Student: What is the target, and where is its site?

Tutor: It is protein RnfH from Neisseria gonorrhoeae. The site consists mainly of beta strands and neighbouring loops.

Student: The target's sequence is: MLEIEIVYGLPDRQVLKTMQLAEGTTVRTAALQSGLDGIFENLNLHSAPLGIFGKAVKDDTPLRDGDRIEVYRPLLIDPKEARRKRVQNQEE

The starting binder, an antibody Fv, is: VH: QVQLVQSGAEVKKPGASVKVSCKASGYIFTDALMHWVRQAPGQGLEWMGRIEPEEGVTKYAPRLQDRVTMTRDTSTSTVYMELSSLRSEDTAVYYCARELVGELPGAPPGFYWGQGTTVTVSS VL: DVVMTQSPLSLPVTLGQPASISCKSSQSFPDYSANYLLNWFQQRPGQSPRRLIYKASNRASGVPDRFSGSGSGTDFTLKISRVEAEDVGVYYCMQNPFKSSTFGQGTRLEIK

Predicted complex (target, then binder):
């Protein structure tokens, strides 16, 4: 079993949850199981950008025990991370 | 503005327990983590543990996990730290500290610390 | 257990001169997580601590720009470009993974 944290927030509110998950669970699967979209009405957990310890990651990234998942607001992606994603897409 | 107000100083004998309170205001109590950190006289900071107040999930320092219990009361926005089987080396100032995680642009990040509670353990 | 080792433990500095404090972690996290988890705190005499630096290099709100943090992996540095009288106190690094957090021993900064 993995134990992880997941966090999402607005300027005036945030929610952090601890989750127990099976080995091999991906970051997107964990986000979808978090229930954060029941708390934040405008949050789309199918499409929201995800990070682990501040680094944007792909949906199929497997989690490690002790990870902190960050759910980002789409317009708040660090320009450095956005450039990295464009380079990655070009290589594919 | 964030405020963390801790209970008053305590004098205890070896073998007793102490329960320190930390009342939070100025933010949504269940949005942030609460840490406990202690500082023995003339020494550095020692992390004791943390509690996530919504679900009550705790993590304790391995050296203290047999003796420390952290709880909360969401109706009063208060966190408690109880340390049992007190020894003279438990003499310290005990701090609560709020951590607001998920430091996104526009979110107010940080650790905010209580004023500290002096606990003296002496025979 | 993670050990955070600071040096020096005592740092006398002349007003207006630079100061540098080292922090070394005994455990290697992946580089991006090591930086994310690394904080610096200041404790002035008789006061509660306050955070100076988060994520290894980001100044907390209200912290003067003479403070800067750097480093990665296991080796981190806090620098003060020009020490002022108000900078007297003890400085702590801390790695803050959610399962267990660790402070360094502290570095006492004094004006000589």
């Amino acid at each position: 079993m993995l134990e992880i944290e997941i966090v999402y927030g607005l300027p005036d509110r945030q929610v952090l949850k601890t989750m127990q998950l099976a080995e091999g669970t991906t970051v997107r699967t964990a986000a979808l199981q978090s229930g954060l979209d029941g708390i934040f009405e405008n949050l789309n957990l199918h499409s929201a950008p995800l990070g682990i310890f501040g680094k944007a990651v792909k949906d199929d990234t497997p989690l490690r025990d002790g990870d902190r998942i960050e759910v980002y607001r789409p317009l708040l992606i660090d320009p450095k991370e956005a450039r990295r994603k464009r380079v990655q897409n070009q290589e594919e | 503005q964030v405020q963390l107000v801790q209970s008053g100083a305590e004098v205890k004998k070896p073998g007793a327990s102490v329960k320190v309170s930390c009342k939070a205001s100025g933010y949504i109590f269940t949005d942030a983590l609460m840490h406990w950190v202690r500082q023995a006289p003339g020494q550095g900071l020692e992390w004791m543990g943390r509690i996530e107040p919504e679900e009550g999930v705790t993590k304790y320092a391995p050296r203290l996990q047999d003796r420390v219990t952290m709880t909360r009361d969401t109706s009063t926005s208060t966190v408690y730290m109880e340390l049992s089987s007190l020894r003279s080396e438990d003499t310290a100032v005990y701090y609560c500290a709020r951590e607001l995680v998920g430091e996104l642009p526009g979110a107010p990040p940080g650790f905010y610390w209580g004023q500290g509670t002096t606990v003296t353990v002496s025979s | 257990d993670v050990v955070m080792t600071q040096s020096p433990l005592s740092l006398p500095v002349t007003l207006g001169q630079p100061a540098s404090i080292s922090c070394k972690s005994s455990q290697s996290f992946p580089d991006y997580s090591a930086n994310y988890l690394l904080n610096w705190f200041q404790q002035r005499p008789g006061q509660s601590p306050r955070r100076l630096i988060y994520k290894a290099s980001n100044r907390a709100s209200g912290v003067p720009d003479r403070f800067s943090g750097s480093g990665s992996g296991t080796d981190f540095t806090l620098k003060i470009s020009r020490v002022e009288a108000e900078d007297v106190g003890v400085y702590y690094c801390m790695q803050n993974p959610f399962k267990s957090s660790t402070f360094g021993q502290g570095t006492r900064l004094e004006i000589k």

Tutor: All structures and binding outcomes here are computed, not measured. H: and L: mark the binder's heavy and light chains, each numbered sequentially; unprefixed residues are the target's. Each mutant is made from and compared with the running best, initially the start.

Student: Any binding penalty from combining H:aspartate 31 to tyrosine, H:leucine 33 to isoleucine and L:phenylalanine 98 to tyrosine?

Tutor: Yes, a large predicted penalty. Originally H:Asp31 forms a salt bridge with Arg13, H:Leu33 touches Leu16, and L:Phe98 covers Glu3, Ile4, Glu5 and Gly66. The mutant cannot be placed reliably, and no single substitution can be blamed.

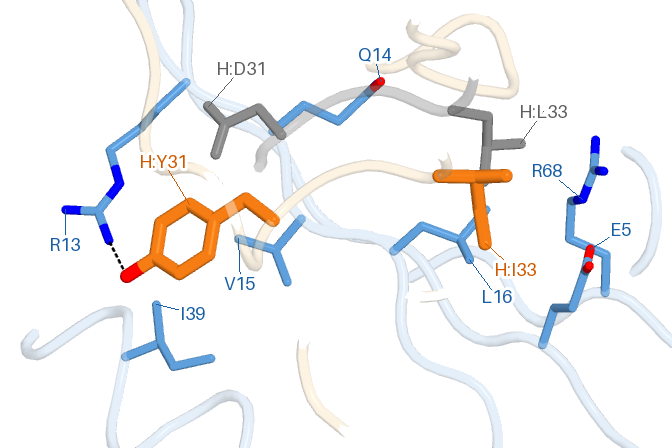
H:aspartate 31 to tyrosine and H:leucine 33 to isoleucine near Arg13 and Leu16, with old side chains gray, new ones orange and target residues blue. Here and below, any dashes link polar atoms that lie close in one sampled model; only those that persist from model to model count as bonds in the text.

Student: True or false: H:glutamate 54 to phenylalanine makes a weaker binder.

Tutor: False, it is predicted stronger and becomes the running best. The glutamate has no stable partner, whereas the ring rests against Val15 and Ile39, probably burying their hydrophobic surface.

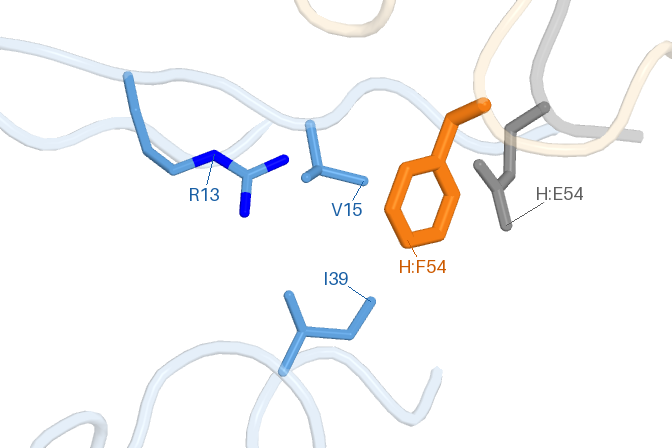
H:glutamate 54 to phenylalanine, near Val15 and Ile39.

Student: Does L:lysine 99 to histidine hurt binding?

Tutor: Yes, predicted binding suffers badly. A salt bridge to Asp65 becomes a hydrogen bond, and H:Val101 leaves Leu16 and Arg68. Mostly neutral histidine may suit this acidic patch less well.

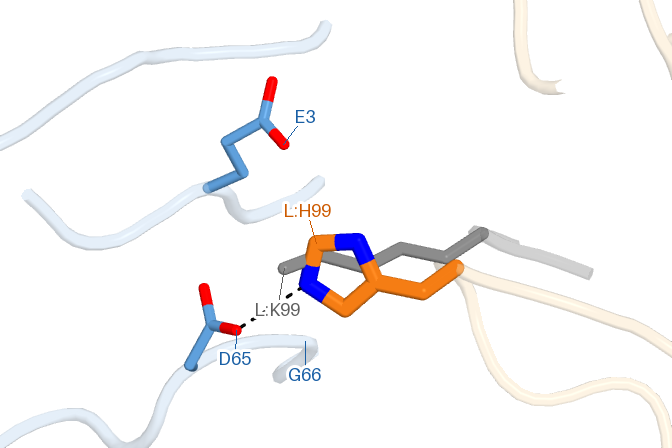
L:lysine 99 to histidine, near Glu3 and Asp65.

Student: How does H:leucine 100 to serine affect the thermodynamic favourability of binding?

Tutor: It is predicted to go down. Leucine only grazes Gln14, and serine has no lasting contact. The cost may be indirect, since H:Asp31 loses its bridge to Arg13.

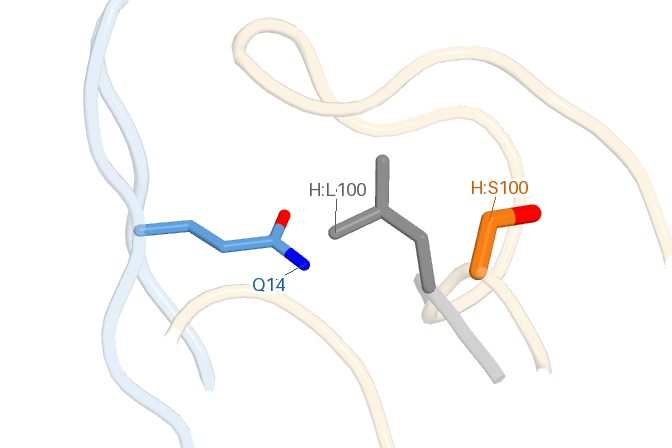
H:leucine 100 to serine, beside Gln14.

Student: Does the H:leucine 104 to threonine mutant bind less or more avidly than the running best?

Tutor: About equally, by prediction, so leucine stays. Packing against Gly9, Arg13 and Gln14 gives way to a Pro11 contact and a hydrogen bond to Gln14, apparently an even trade.

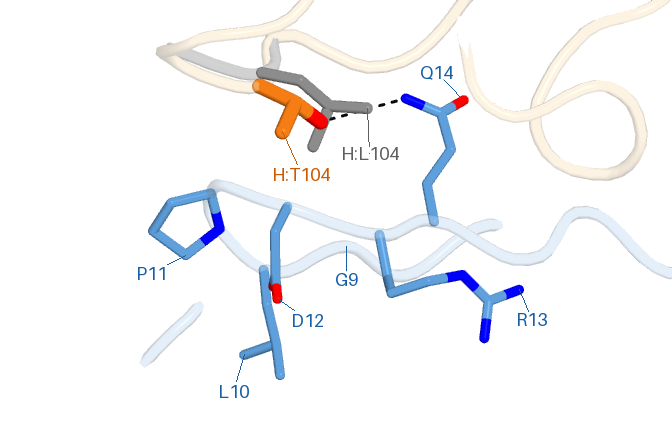
H:leucine 104 to threonine, near Pro11 and Gln14.

Student: Does the H:leucine 104 to glycine mutant hold on more tightly?

Tutor: Seemingly not; its modelled grip stays similar. Glycine merely brushes Tyr72. Either leucine's packing matters little or a new bridge from H:Arg98 to Glu91 compensates.

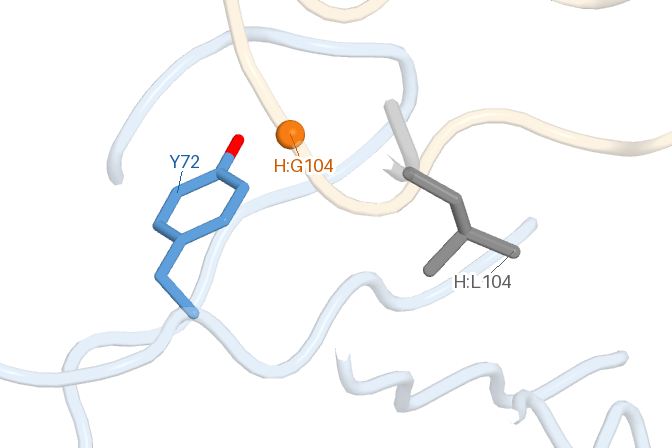
H:leucine 104 to glycine near Tyr72, with the old binder overlaid on the new pose.

Student: Any penalty from H:phenylalanine 54 to glycine, L:phenylalanine 98 to histidine and L:lysine 99 to tyrosine together?

Tutor: Yes, a heavy computed penalty. The Val15 and Ile39 packing and the Asp65 salt bridge disappear. New hydrogen bonds to Asp65 and the backbone of Glu3 and Gly66 apparently cannot compensate, though each substitution's share is unknown.

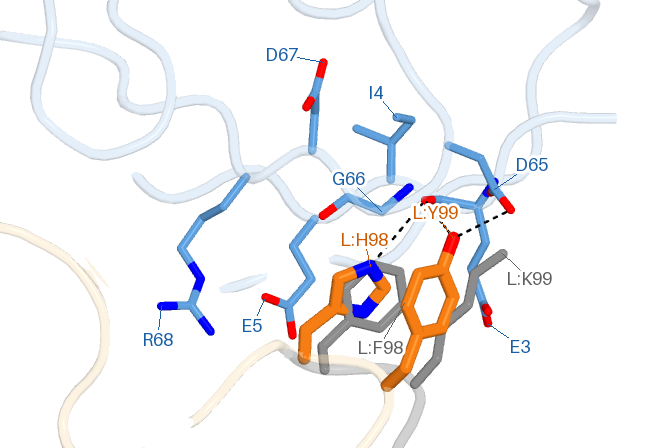
L:phenylalanine 98 to histidine and L:lysine 99 to tyrosine, near Glu3, Asp65 and Gly66.

Student: True or false: H:leucine 104 to valine weakens binding.

Tutor: False; predicted binding barely changes. Valine keeps Gly9 and trades Arg13 and Gln14 for Pro11 as the binder shifts. This position looks tolerant.

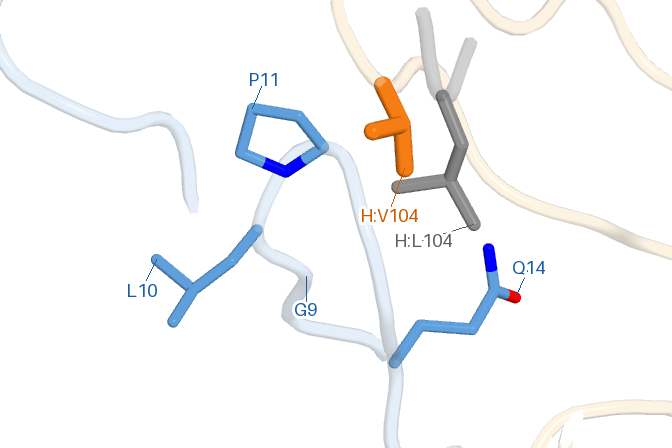
H:leucine 104 to valine near Gly9 and Pro11, with the old binder overlaid on the new pose.

Student: Does H:aspartate 31 to asparagine hurt?

Tutor: Yes, it greatly hurts modelled binding. Asparagine still hydrogen-bonds to Gln14 but loses the Arg13 salt bridge, and H:Arg50 loses its bridge to Glu5. The shapes are similar, so charge is the likely reason.

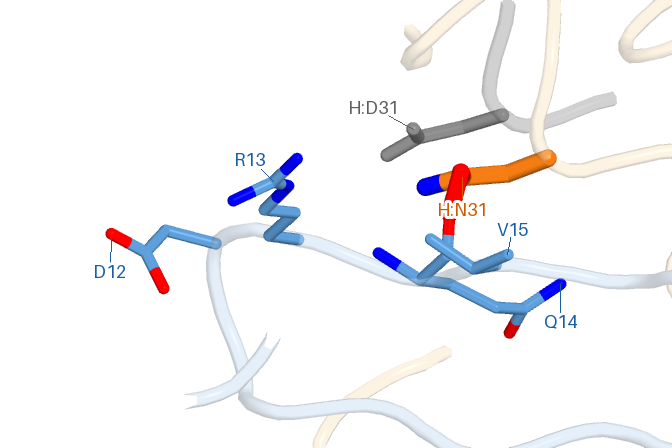
H:aspartate 31 to asparagine, near Arg13 and Gln14.

Student: How is binding favourability affected by H:valine 101 to proline?

Tutor: It falls sharply in the prediction. Valine lies against Leu16 and Arg68; proline touches Gln14 instead, and H:Asp31 loses Arg13. Proline's constrained backbone may reshape the loop.

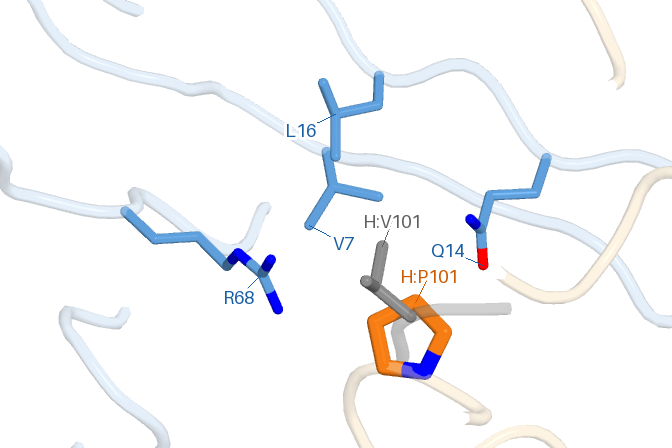
H:valine 101 to proline, near Gln14, Leu16 and Arg68.

Student: Does the L:leucine 37 to isoleucine mutant bind less or more avidly?

Tutor: Less avidly, as modelled. Isoleucine meets Phe53 more fully, but L:Tyr32 loses Phe53 and Lys55, and L:Tyr36 loses Arg68. Branching nearer the backbone may disturb these neighbours.

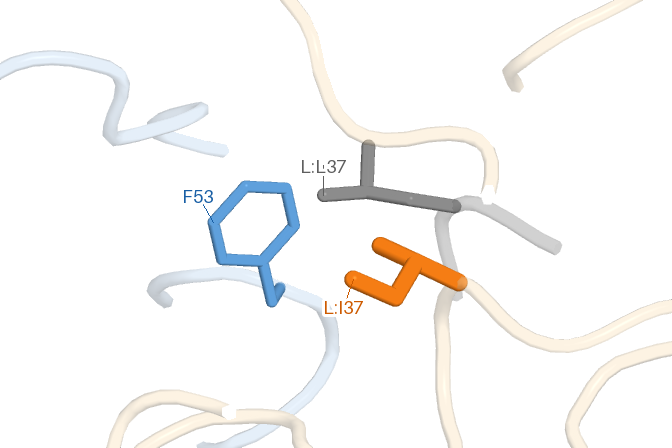
L:leucine 37 to isoleucine, beside Phe53.

Student: With H:glutamate 103 to valine, L:serine 33 to arginine and L:lysine 99 to histidine, does the binder hold on more tightly?

Tutor: Seemingly yes, by prediction, and all three enter the running best. Valine reaches Val7 and Glu70, where glutamate has no stable contact. Arginine keeps serine's Phe53 contact and adds a bridge to Asp67. Histidine again exchanges the Asp65 bridge for a hydrogen bond. Since it is harmful alone, one or both companions probably outweigh it.

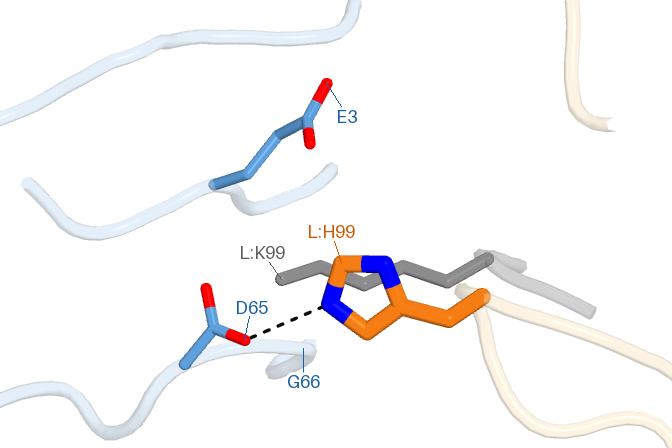
L:lysine 99 to histidine, near Glu3, Asp65 and Gly66.

Student: Any penalty from L:phenylalanine 98 to methionine?

Tutor: None; it's a predicted bonus, and is carried forward. Methionine keeps Glu3, Glu5, Thr18 and Gly66 and regains Ile4, which the previous mutant loses. Its flexibility may fit this strand better.

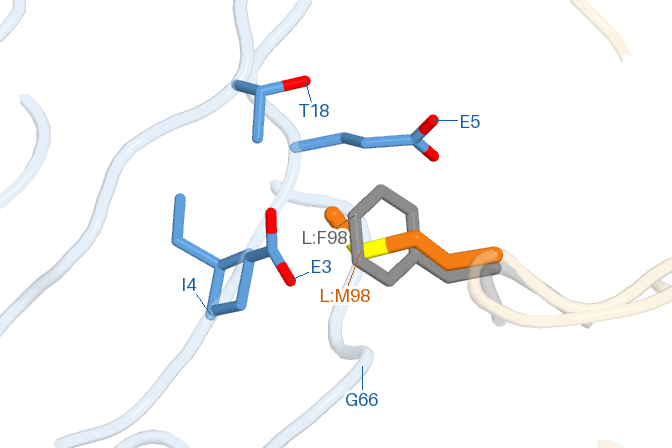
L:phenylalanine 98 to methionine, near Glu3, Ile4 and Glu5.

Student: True or false: H:threonine 30 to asparagine, H:valine 57 to serine and L:tyrosine 36 to phenylalanine together make a weaker binder.

Tutor: True, it is predicted weaker. The first gives up faint contact with Arg13 and Gln14, and the second loses Thr18. The third keeps only Phe53, losing Gly54, Arg68 and the hydrogen bond to Glu70. The binder also moves, and the causes cannot be separated.

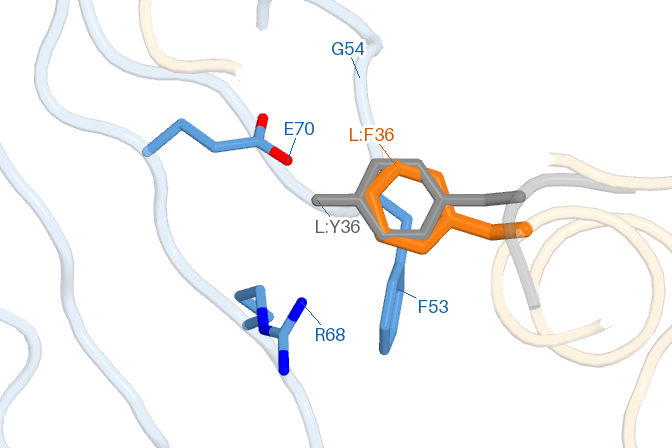
L:tyrosine 36 to phenylalanine, near Phe53 and Glu70.

Student: Does H:glutamate 55 to aspartate hurt binding?

Tutor: Yes, it is expected to. The salt bridge to Lys17 vanishes, probably because aspartate is one carbon too short.

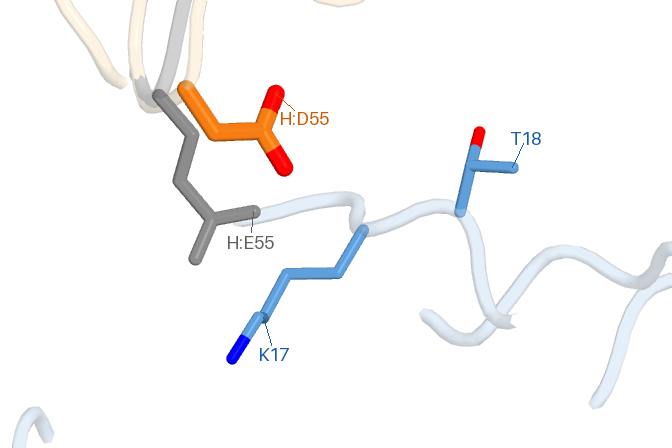
H:glutamate 55 to aspartate, near Lys17 and Thr18.

Student: What does H:glutamate 52 to asparagine do to binding favourability?

Tutor: Computed favourability goes up, giving a new running best. Glutamate hardly reaches Leu16, whereas asparagine hydrogen-bonds to its backbone, and H:Glu55 gains hydrogen bonds to Thr18. An amide, able to donate and accept, plausibly suits exposed strand backbone.

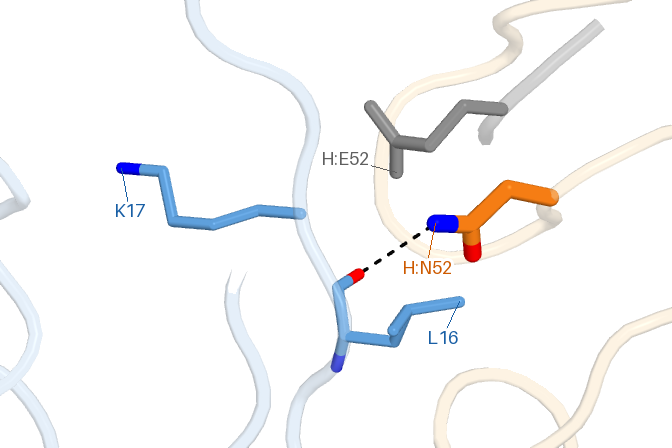
H:glutamate 52 to asparagine, near Leu16 and Lys17.

Student: Is the L:arginine 33 to lysine mutant less or more avid?

Tutor: About equally avid in the prediction, so arginine stays. Lysine keeps Phe53 but drops the Asp67 bridge, suggesting that bridge is dispensable here.

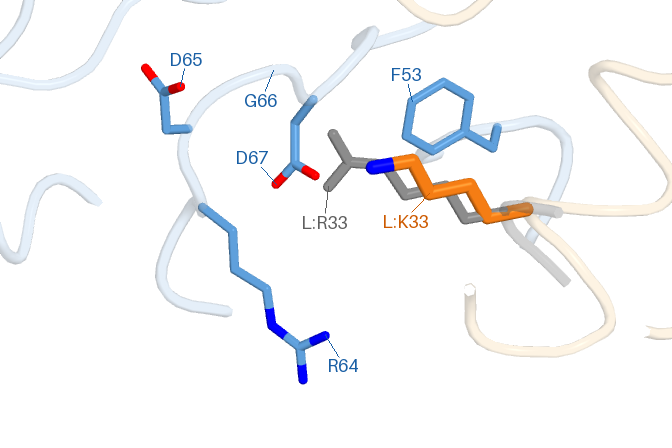
L:arginine 33 to lysine, near Phe53 and Asp67.

Student: Does L:methionine 98 to valine tighten the hold?

Tutor: Seemingly not; the predicted grip is similar, and methionine stays. Valine keeps Glu5 and Gly66, and a new Phe53 contact may offset losing Glu3 and Ile4.

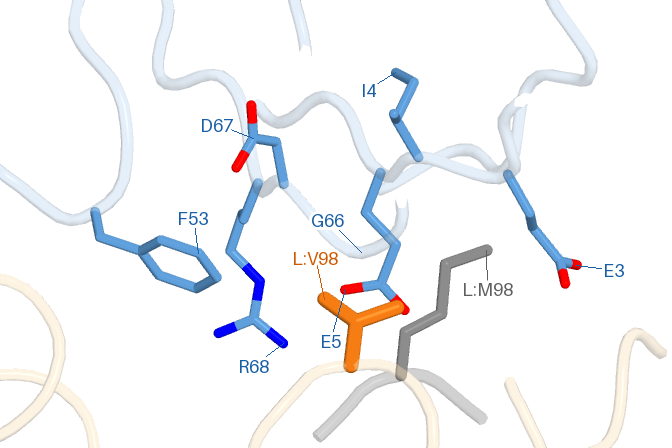
L:methionine 98 to valine, near Glu5, Phe53 and Gly66.

Student: Which design is best overall?

Tutor: The one combining H:Asn52, H:Phe54, H:Val103, L:Arg33, L:Met98 and L:His99. It is predicted to bind far better than the start, with a confidently modelled interface.

Its sequence is: VH: QVQLVQSGAEVKKPGASVKVSCKASGYIFTDALMHWVRQAPGQGLEWMGRINPFEGVTKYAPRLQDRVTMTRDTSTSTVYMELSSLRSEDTAVYYCARELVGVLPGAPPGFYWGQGTTVTVSS VL: DVVMTQSPLSLPVTLGQPASISCKSSQSFPDYRANYLLNWFQQRPGQSPRRLIYKASNRASGVPDRFSGSGSGTDFTLKISRVEAEDVGVYYCMQNPMHSSTFGQGTRLEIK

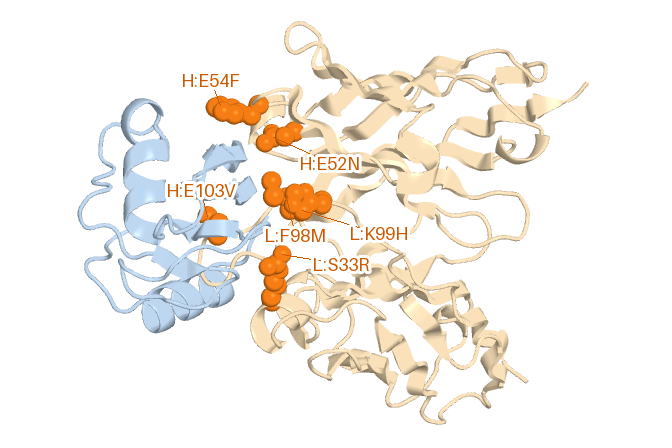
The whole final complex, target pale blue and binder pale orange, with side chains that differ from the start as orange spheres.

Student: So what does this target want from a binder?

Tutor: Along the strand from Arg13 to Thr18, the predictions favor a negative charge at H:31, a neutral amide at H:52, a hydrophobic ring at H:54 and glutamate's reach at H:55. In the heavy chain's third loop they favor keeping H:Leu100 and H:Val101, while H:104 tolerates smaller residues.

Around Phe53 they favor L:Leu37 and probably L:Tyr36 with its bond to Glu70. Near Glu5, methionine or valine serves at L:98. H:Val103 and L:Arg33 have support only in combination, and the acidic patch at Asp65 prefers lysine to histidine at L:99 when that is the only change.

They argue against neutralising H:Asp31, putting proline at H:101, or assuming that conservative substitutions are safe: one carbon less or a shifted branch can cost predicted binding.